User: How does a small helical binder grip a surface that mixes greasy side chains with charges and polar backbone? The target is a response regulator from Bacteroidia, possibly just one domain of it.

Target: MADENNTLLYVDDESINLMLFDKLFSKNYNVITAESGFKALDLMQKHPEIKLIFSDMKMPEMNGIEFIKKAQQQYSDKCYYIISGYEINDEIDEALTKGLISDYFKKPFNMVELNNAIQKNLEQ

Starting binder: HLTRAERRAMYRRWIRQLRIWRRQWQARLRELIRLGSSASLRYQKRLTRINIRGIEELIAFFERLL

Reply: It has to cover the nonpolar patches without leaving polar groups buried and unpaired. All structures and outcomes here are computed, and none is experimentally confirmed. Each mutant of the binder is compared with the template, the best design so far.

User: What do W14Y and W21Y do? In the binder's first helix, Trp14 touches the target's Ser15 and Ile16, and Trp21 its Leu20 and Pro108.

Reply: The modelled interface deteriorates sharply. Tyr21 adds a hydrogen bond to target Asn17, and Tyr14 shifts to Ile16 and Met19. The second helix loses hydrogen bonds to target Asn116 and the Met111 backbone, which may outweigh the gain.

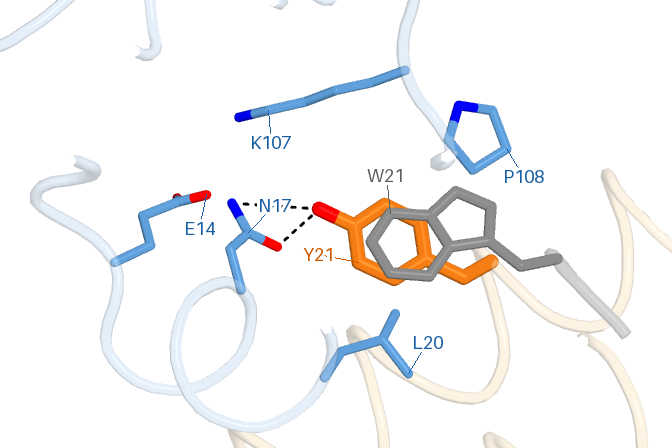
W21Y near target Asn17, Leu20 and Pro108, with the old side chain gray, the new one orange and target residues blue. Only one of the repeated predictions is pictured each time, with dashes for its possible hydrogen bonds; the text follows the consensus of the predictions, so the two can differ.

User: And W14Y with N51E? Asn51, in the second helix, hydrogen-bonds to the target backbone at Phe109 and Met111.

Reply: This mutant scores far below the template. No reliable binding arrangement emerges, so contacts cannot explain the result.

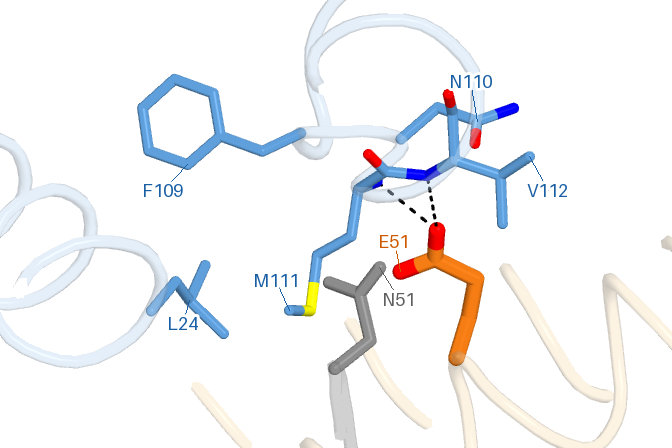
N51E beside target Phe109 and Met111.

User: Suppose W21Y comes with L47I, where Leu47 lies against the target's Met111, Val112 and Asn115?

Reply: Computed binding goes down. Tyr21 again bonds to target Asn17, but Ile47 misses Asn115, and binder Tyr43 and Asn51 lose hydrogen bonds. Isoleucine's branching may unsettle the second helix.

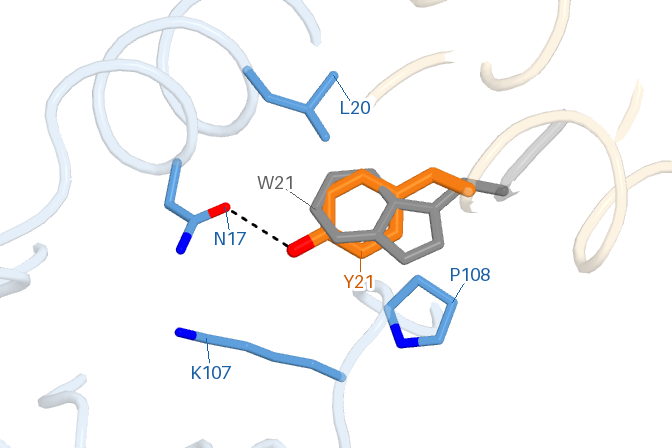
W21Y among target Asn17, Leu20 and Pro108.

User: What about E57S and F62W? Glu57 forms a salt bridge with target Lys23, and Phe62 covers target Ile16 and Met19.

Reply: The pair is predicted to destabilize the complex greatly. The binder's placement becomes uncertain. Losing the charge pair or crowding in a larger ring could be responsible.

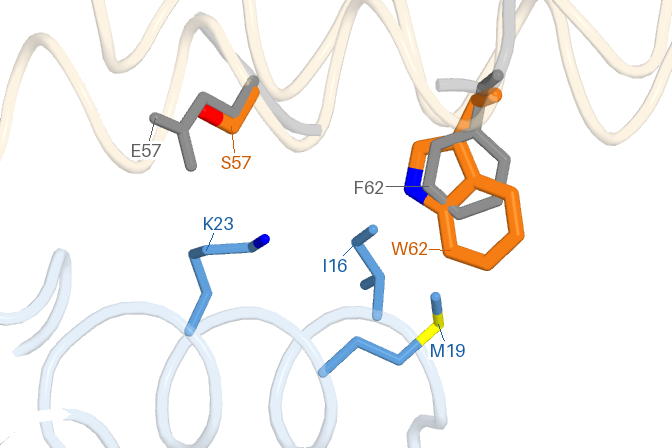
F62W and E57S laid onto the template's pose, by target Ile16, Met19 and Lys23.

User: How do W21I and Q24W fare? Trp21 spans target Leu20 and Pro108, while Gln24 only grazes that proline.

Reply: The mutant is expected to be a much weaker binder. Both new side chains meet Pro108, but Ile21 falls short of Leu20, suggesting that a ring next door cannot replace one at 21.

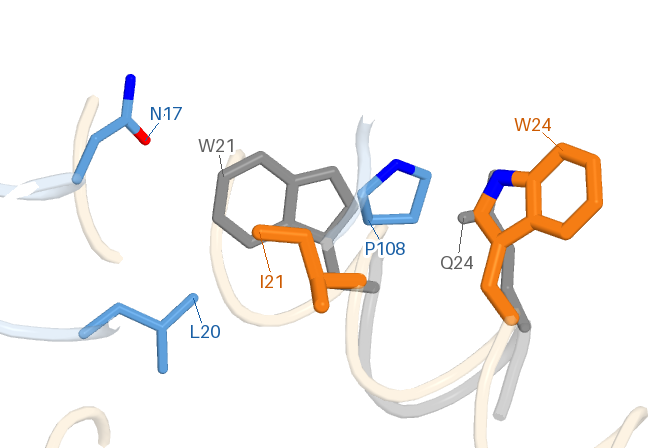
W21I and Q24W near target Leu20 and Pro108.

User: Take E57K and L58F, changing the partner of target Lys23 and a leucine resting on target Met19 and Leu20.

Reply: Computed binding drops steeply, and no dependable pose is found. Lys57 would face a like charge, and Phe58 may be too bulky.

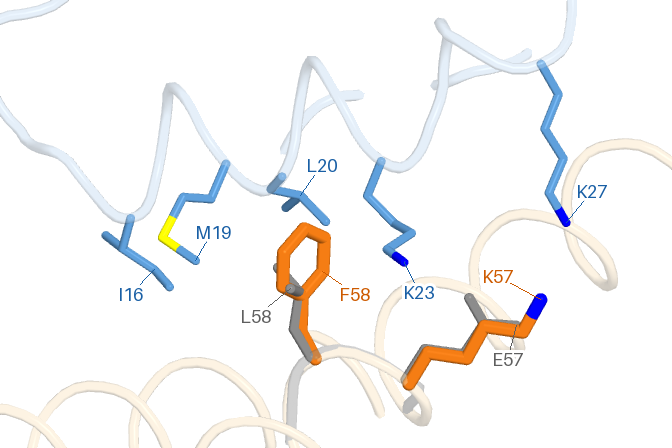
L58F and E57K laid onto the template's pose, by target Met19, Leu20 and Lys23.

User: And L18Y with E57R? Leu18 touches target Ile16, and Glu57 pairs with target Lys23.

Reply: The modelled interface deteriorates badly, with no trustworthy pose. Repulsion between Arg57 and the lysine is plausible, though Tyr18 could contribute.

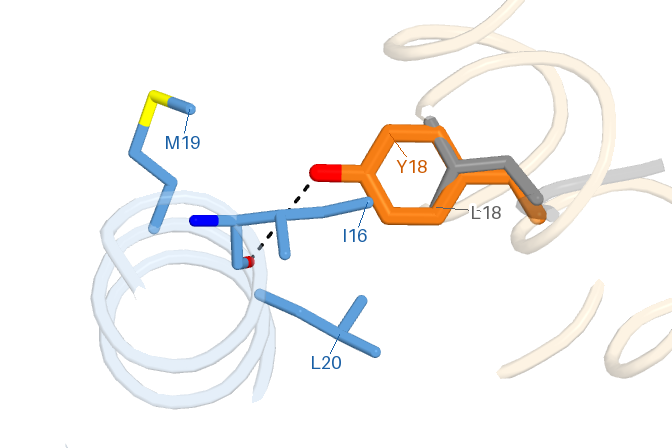
L18Y beside target Ile16, Met19 and Leu20.

User: What of W14Y with G54A? Trp14 sits on target Ser15 and Ile16, and Gly54 hardly reaches target Leu20, Lys23 and Leu24.

Reply: The modelled interface improves, and this becomes the template. Tyr14 hydrogen-bonds to Ser15, while Ala54 contacts Leu24. Alanine probably fills a small gap and steadies the helix, although its effect isn't isolated.

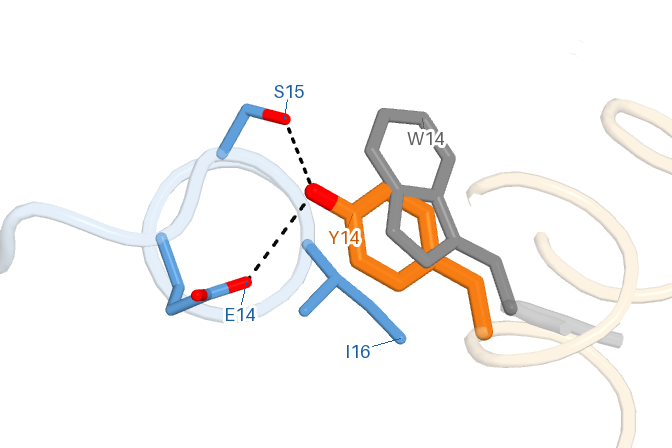
W14Y by target Glu14, Ser15 and Ile16.

User: How about L47M and N51E? Leu47 contacts target Met111, Val112 and Asn115, and Asn51 bonds to the backbone at Phe109 and Met111.

Reply: This mutant scores above the template, so both mutations carry forward. Met47 retains Met111 and Val112. Glu51 accepts a backbone hydrogen bond from Met111 and reaches target Leu24. Since N51E fared poorly before, its value appears to depend on its neighbours.

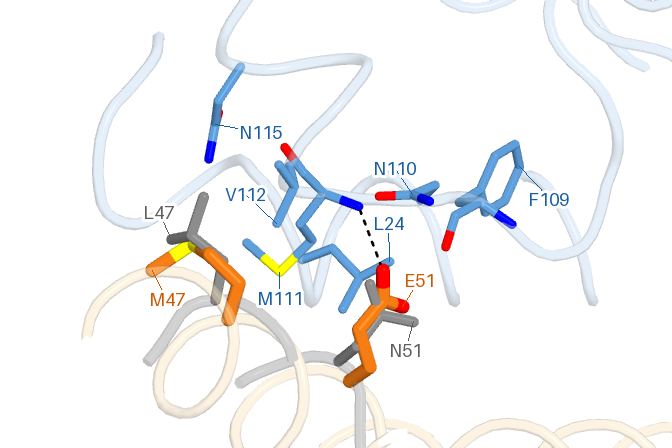
N51E and L47M near target Leu24, Met111 and Val112.

User: What happens with W25Y and L58E? Trp25 lies on target Pro108 and Asn110, and Leu58 on target Met19, Leu20 and Lys23.

Reply: A weaker binder is expected. Tyr25 hydrogen-bonds to the target's Phe109 backbone, and Glu58 to that of Leu20. Burying a carboxylate among greasy side chains probably costs more than these bonds return.

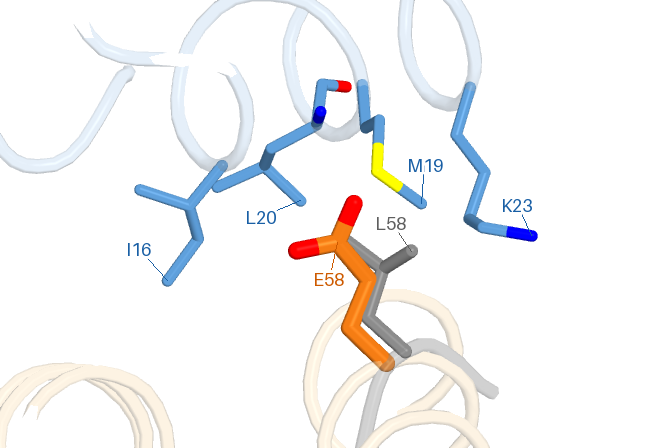
L58E among target Met19, Leu20 and Lys23.

User: And L18A with E51T, trimming the side chains that meet target Ile16, Leu24 and Met111?

Reply: Computed binding is essentially unchanged, and the template stays. Both new residues only skim the target. Fresh hydrogen bonds from binder Tyr14 to target Glu14 and Ser15 may compensate.

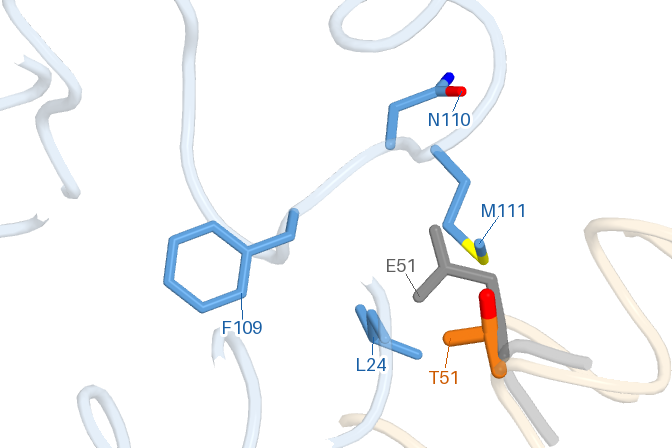
E51T near target Leu24 and Met111.

User: Consider W21L and A54V. Trp21 covers target Leu20 and Pro108, and Ala54 now meets target Lys23 and Leu24.

Reply: They are predicted to destabilize the complex. Leu21 loses Leu20, as isoleucine did, while Val54 finds no new partners. Position 21 seems to need a ring's reach.

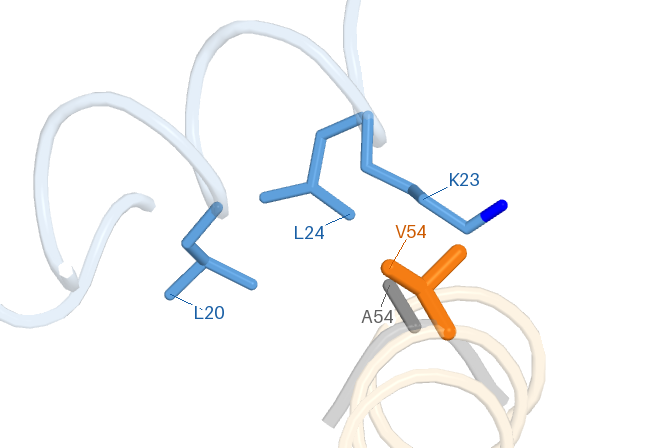
A54V facing target Leu20, Lys23 and Leu24.

User: What about I50L and E51F? Ile50 touches target Met111, and Glu51 bonds to that residue's backbone.

Reply: The mutant scores far below the template. Phe51 settles against target Leu20, Leu24 and Phe109, but neither new residue holds Met111. Extra nonpolar contact apparently fails to offset that.

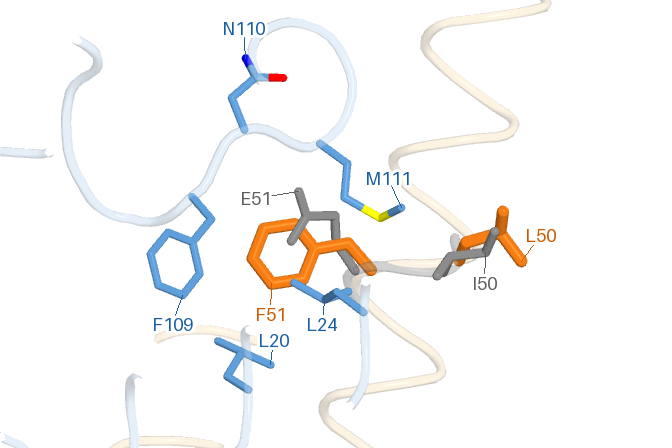
E51F and I50L near target Leu24, Phe109 and Met111.

User: And E51S with F61W? Glu51 contacts target Leu24 and Met111, and Phe61 target Met19.

Reply: The modelled interface holds about level, leaving the template in place. Both replacements make only glancing contact, suggesting that neither original side chain is essential.

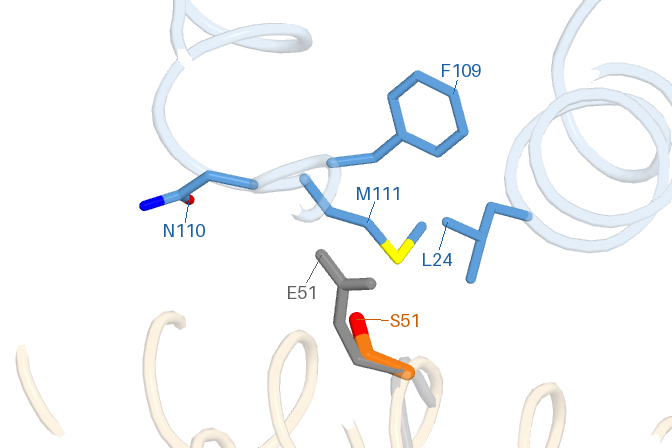
E51S beside target Leu24, Phe109 and Met111.

User: Suppose W21Y joins W25Y? The tryptophans share target Pro108, with Trp21 also on Leu20 and Trp25 on Asn110.

Reply: Computed binding goes up, making this the template. Tyr21 keeps its packing and hydrogen-bonds to target Asn17, while Tyr25 contacts Phe109 and bonds to its backbone. Both appeared in lower-scoring mutants, so the pairing or the changed background probably matters.

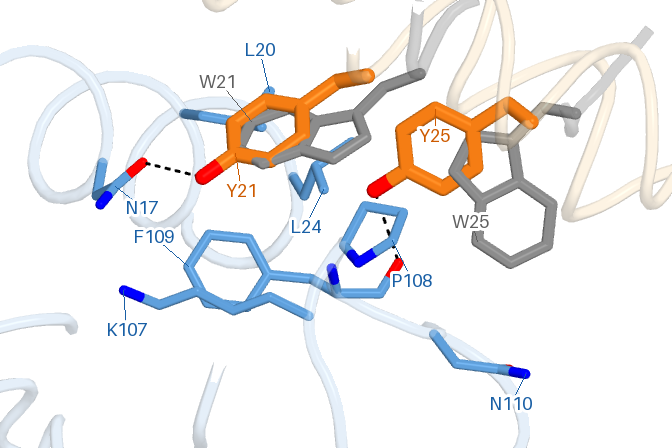
W21Y and W25Y near target Asn17, Leu20, Pro108 and Phe109.

User: How do E51D and F62L compare? Glu51 bonds to the target's Met111 backbone, and Phe62 covers target Ile16 and Met19.

Reply: The modelled interface deteriorates severely. Asp51 touches only target Leu24, and Leu62 scarcely reaches Met19. Serine and threonine were tolerated at 51, so an unpaired charge or the missing ring is a likelier cause than shortening position 51 alone.

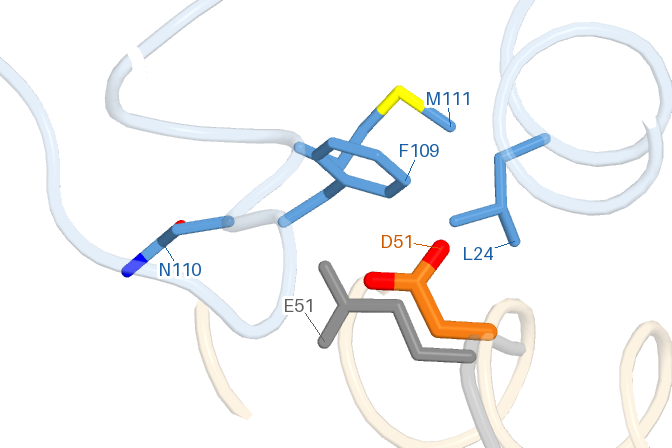
E51D near target Leu24 and Met111.

User: And Y21S with E57W? Tyr21 engages target Asn17, Leu20 and Pro108, and Glu57 pairs with target Lys23.

Reply: This mutant is expected to be a weaker binder. Ser21 makes no lasting contact, and Trp57 leans on Lys23 without a salt bridge. Either loss could account for it.

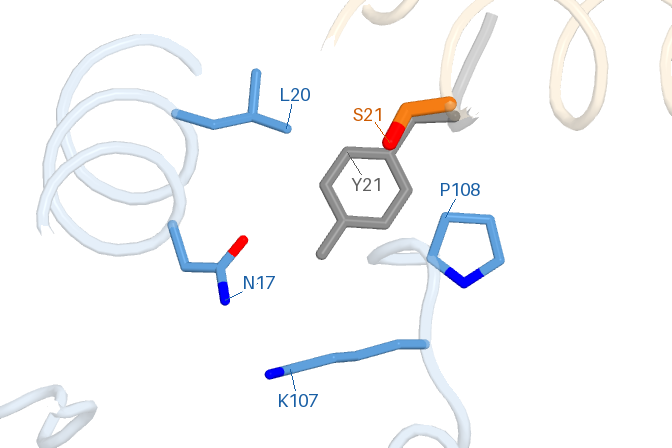
Y21S near target Asn17, Leu20 and Pro108.

User: Which design is best overall?

Reply: The one carrying W14Y, W21Y, W25Y, L47M, N51E and G54A. It scores far above the start, with a confidently predicted interface.

Final binder: HLTRAERRAMYRRYIRQLRIYRRQYQARLRELIRLGSSASLRYQKRMTRIEIRAIEELIAFFERLL

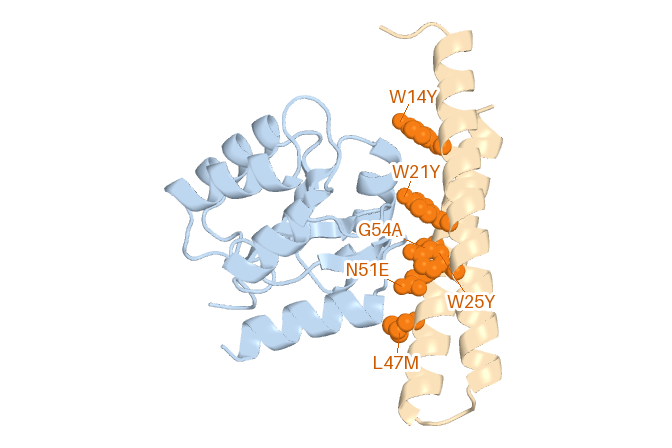
The final complex, with the target pale blue, the binder pale orange and the mutated side chains as orange spheres.

User: So what does this target want from a binder?

Reply: The predictions favor rings that both pack and hydrogen-bond along the first helix: Tyr21 for the target's Asn17, Leu20 and Pro108, and Tyr25 for its Pro108 and Phe109. Binder Tyr14 and Leu18 cover target Ile16.

On the second helix, they favor nonpolar Met47 and Ile50 against target Val112 and Met111, a small Ala54, Leu58 over target Leu20, and Phe62 over target Ile16 and Met19. Glu57 supplies the negative charge for target Lys23. Position 51 suits glutamate, which reaches the target's Met111 backbone, but tolerates serine or threonine.

The predictions discourage dropping the ring at 21, removing or reversing the charge at 57, putting a charge or ring at 58, placing phenylalanine or aspartate at 51, and resizing Phe62. Because every mutant changes a pair of residues, these preferences remain inferences, and the same mutation can fare differently in another setting.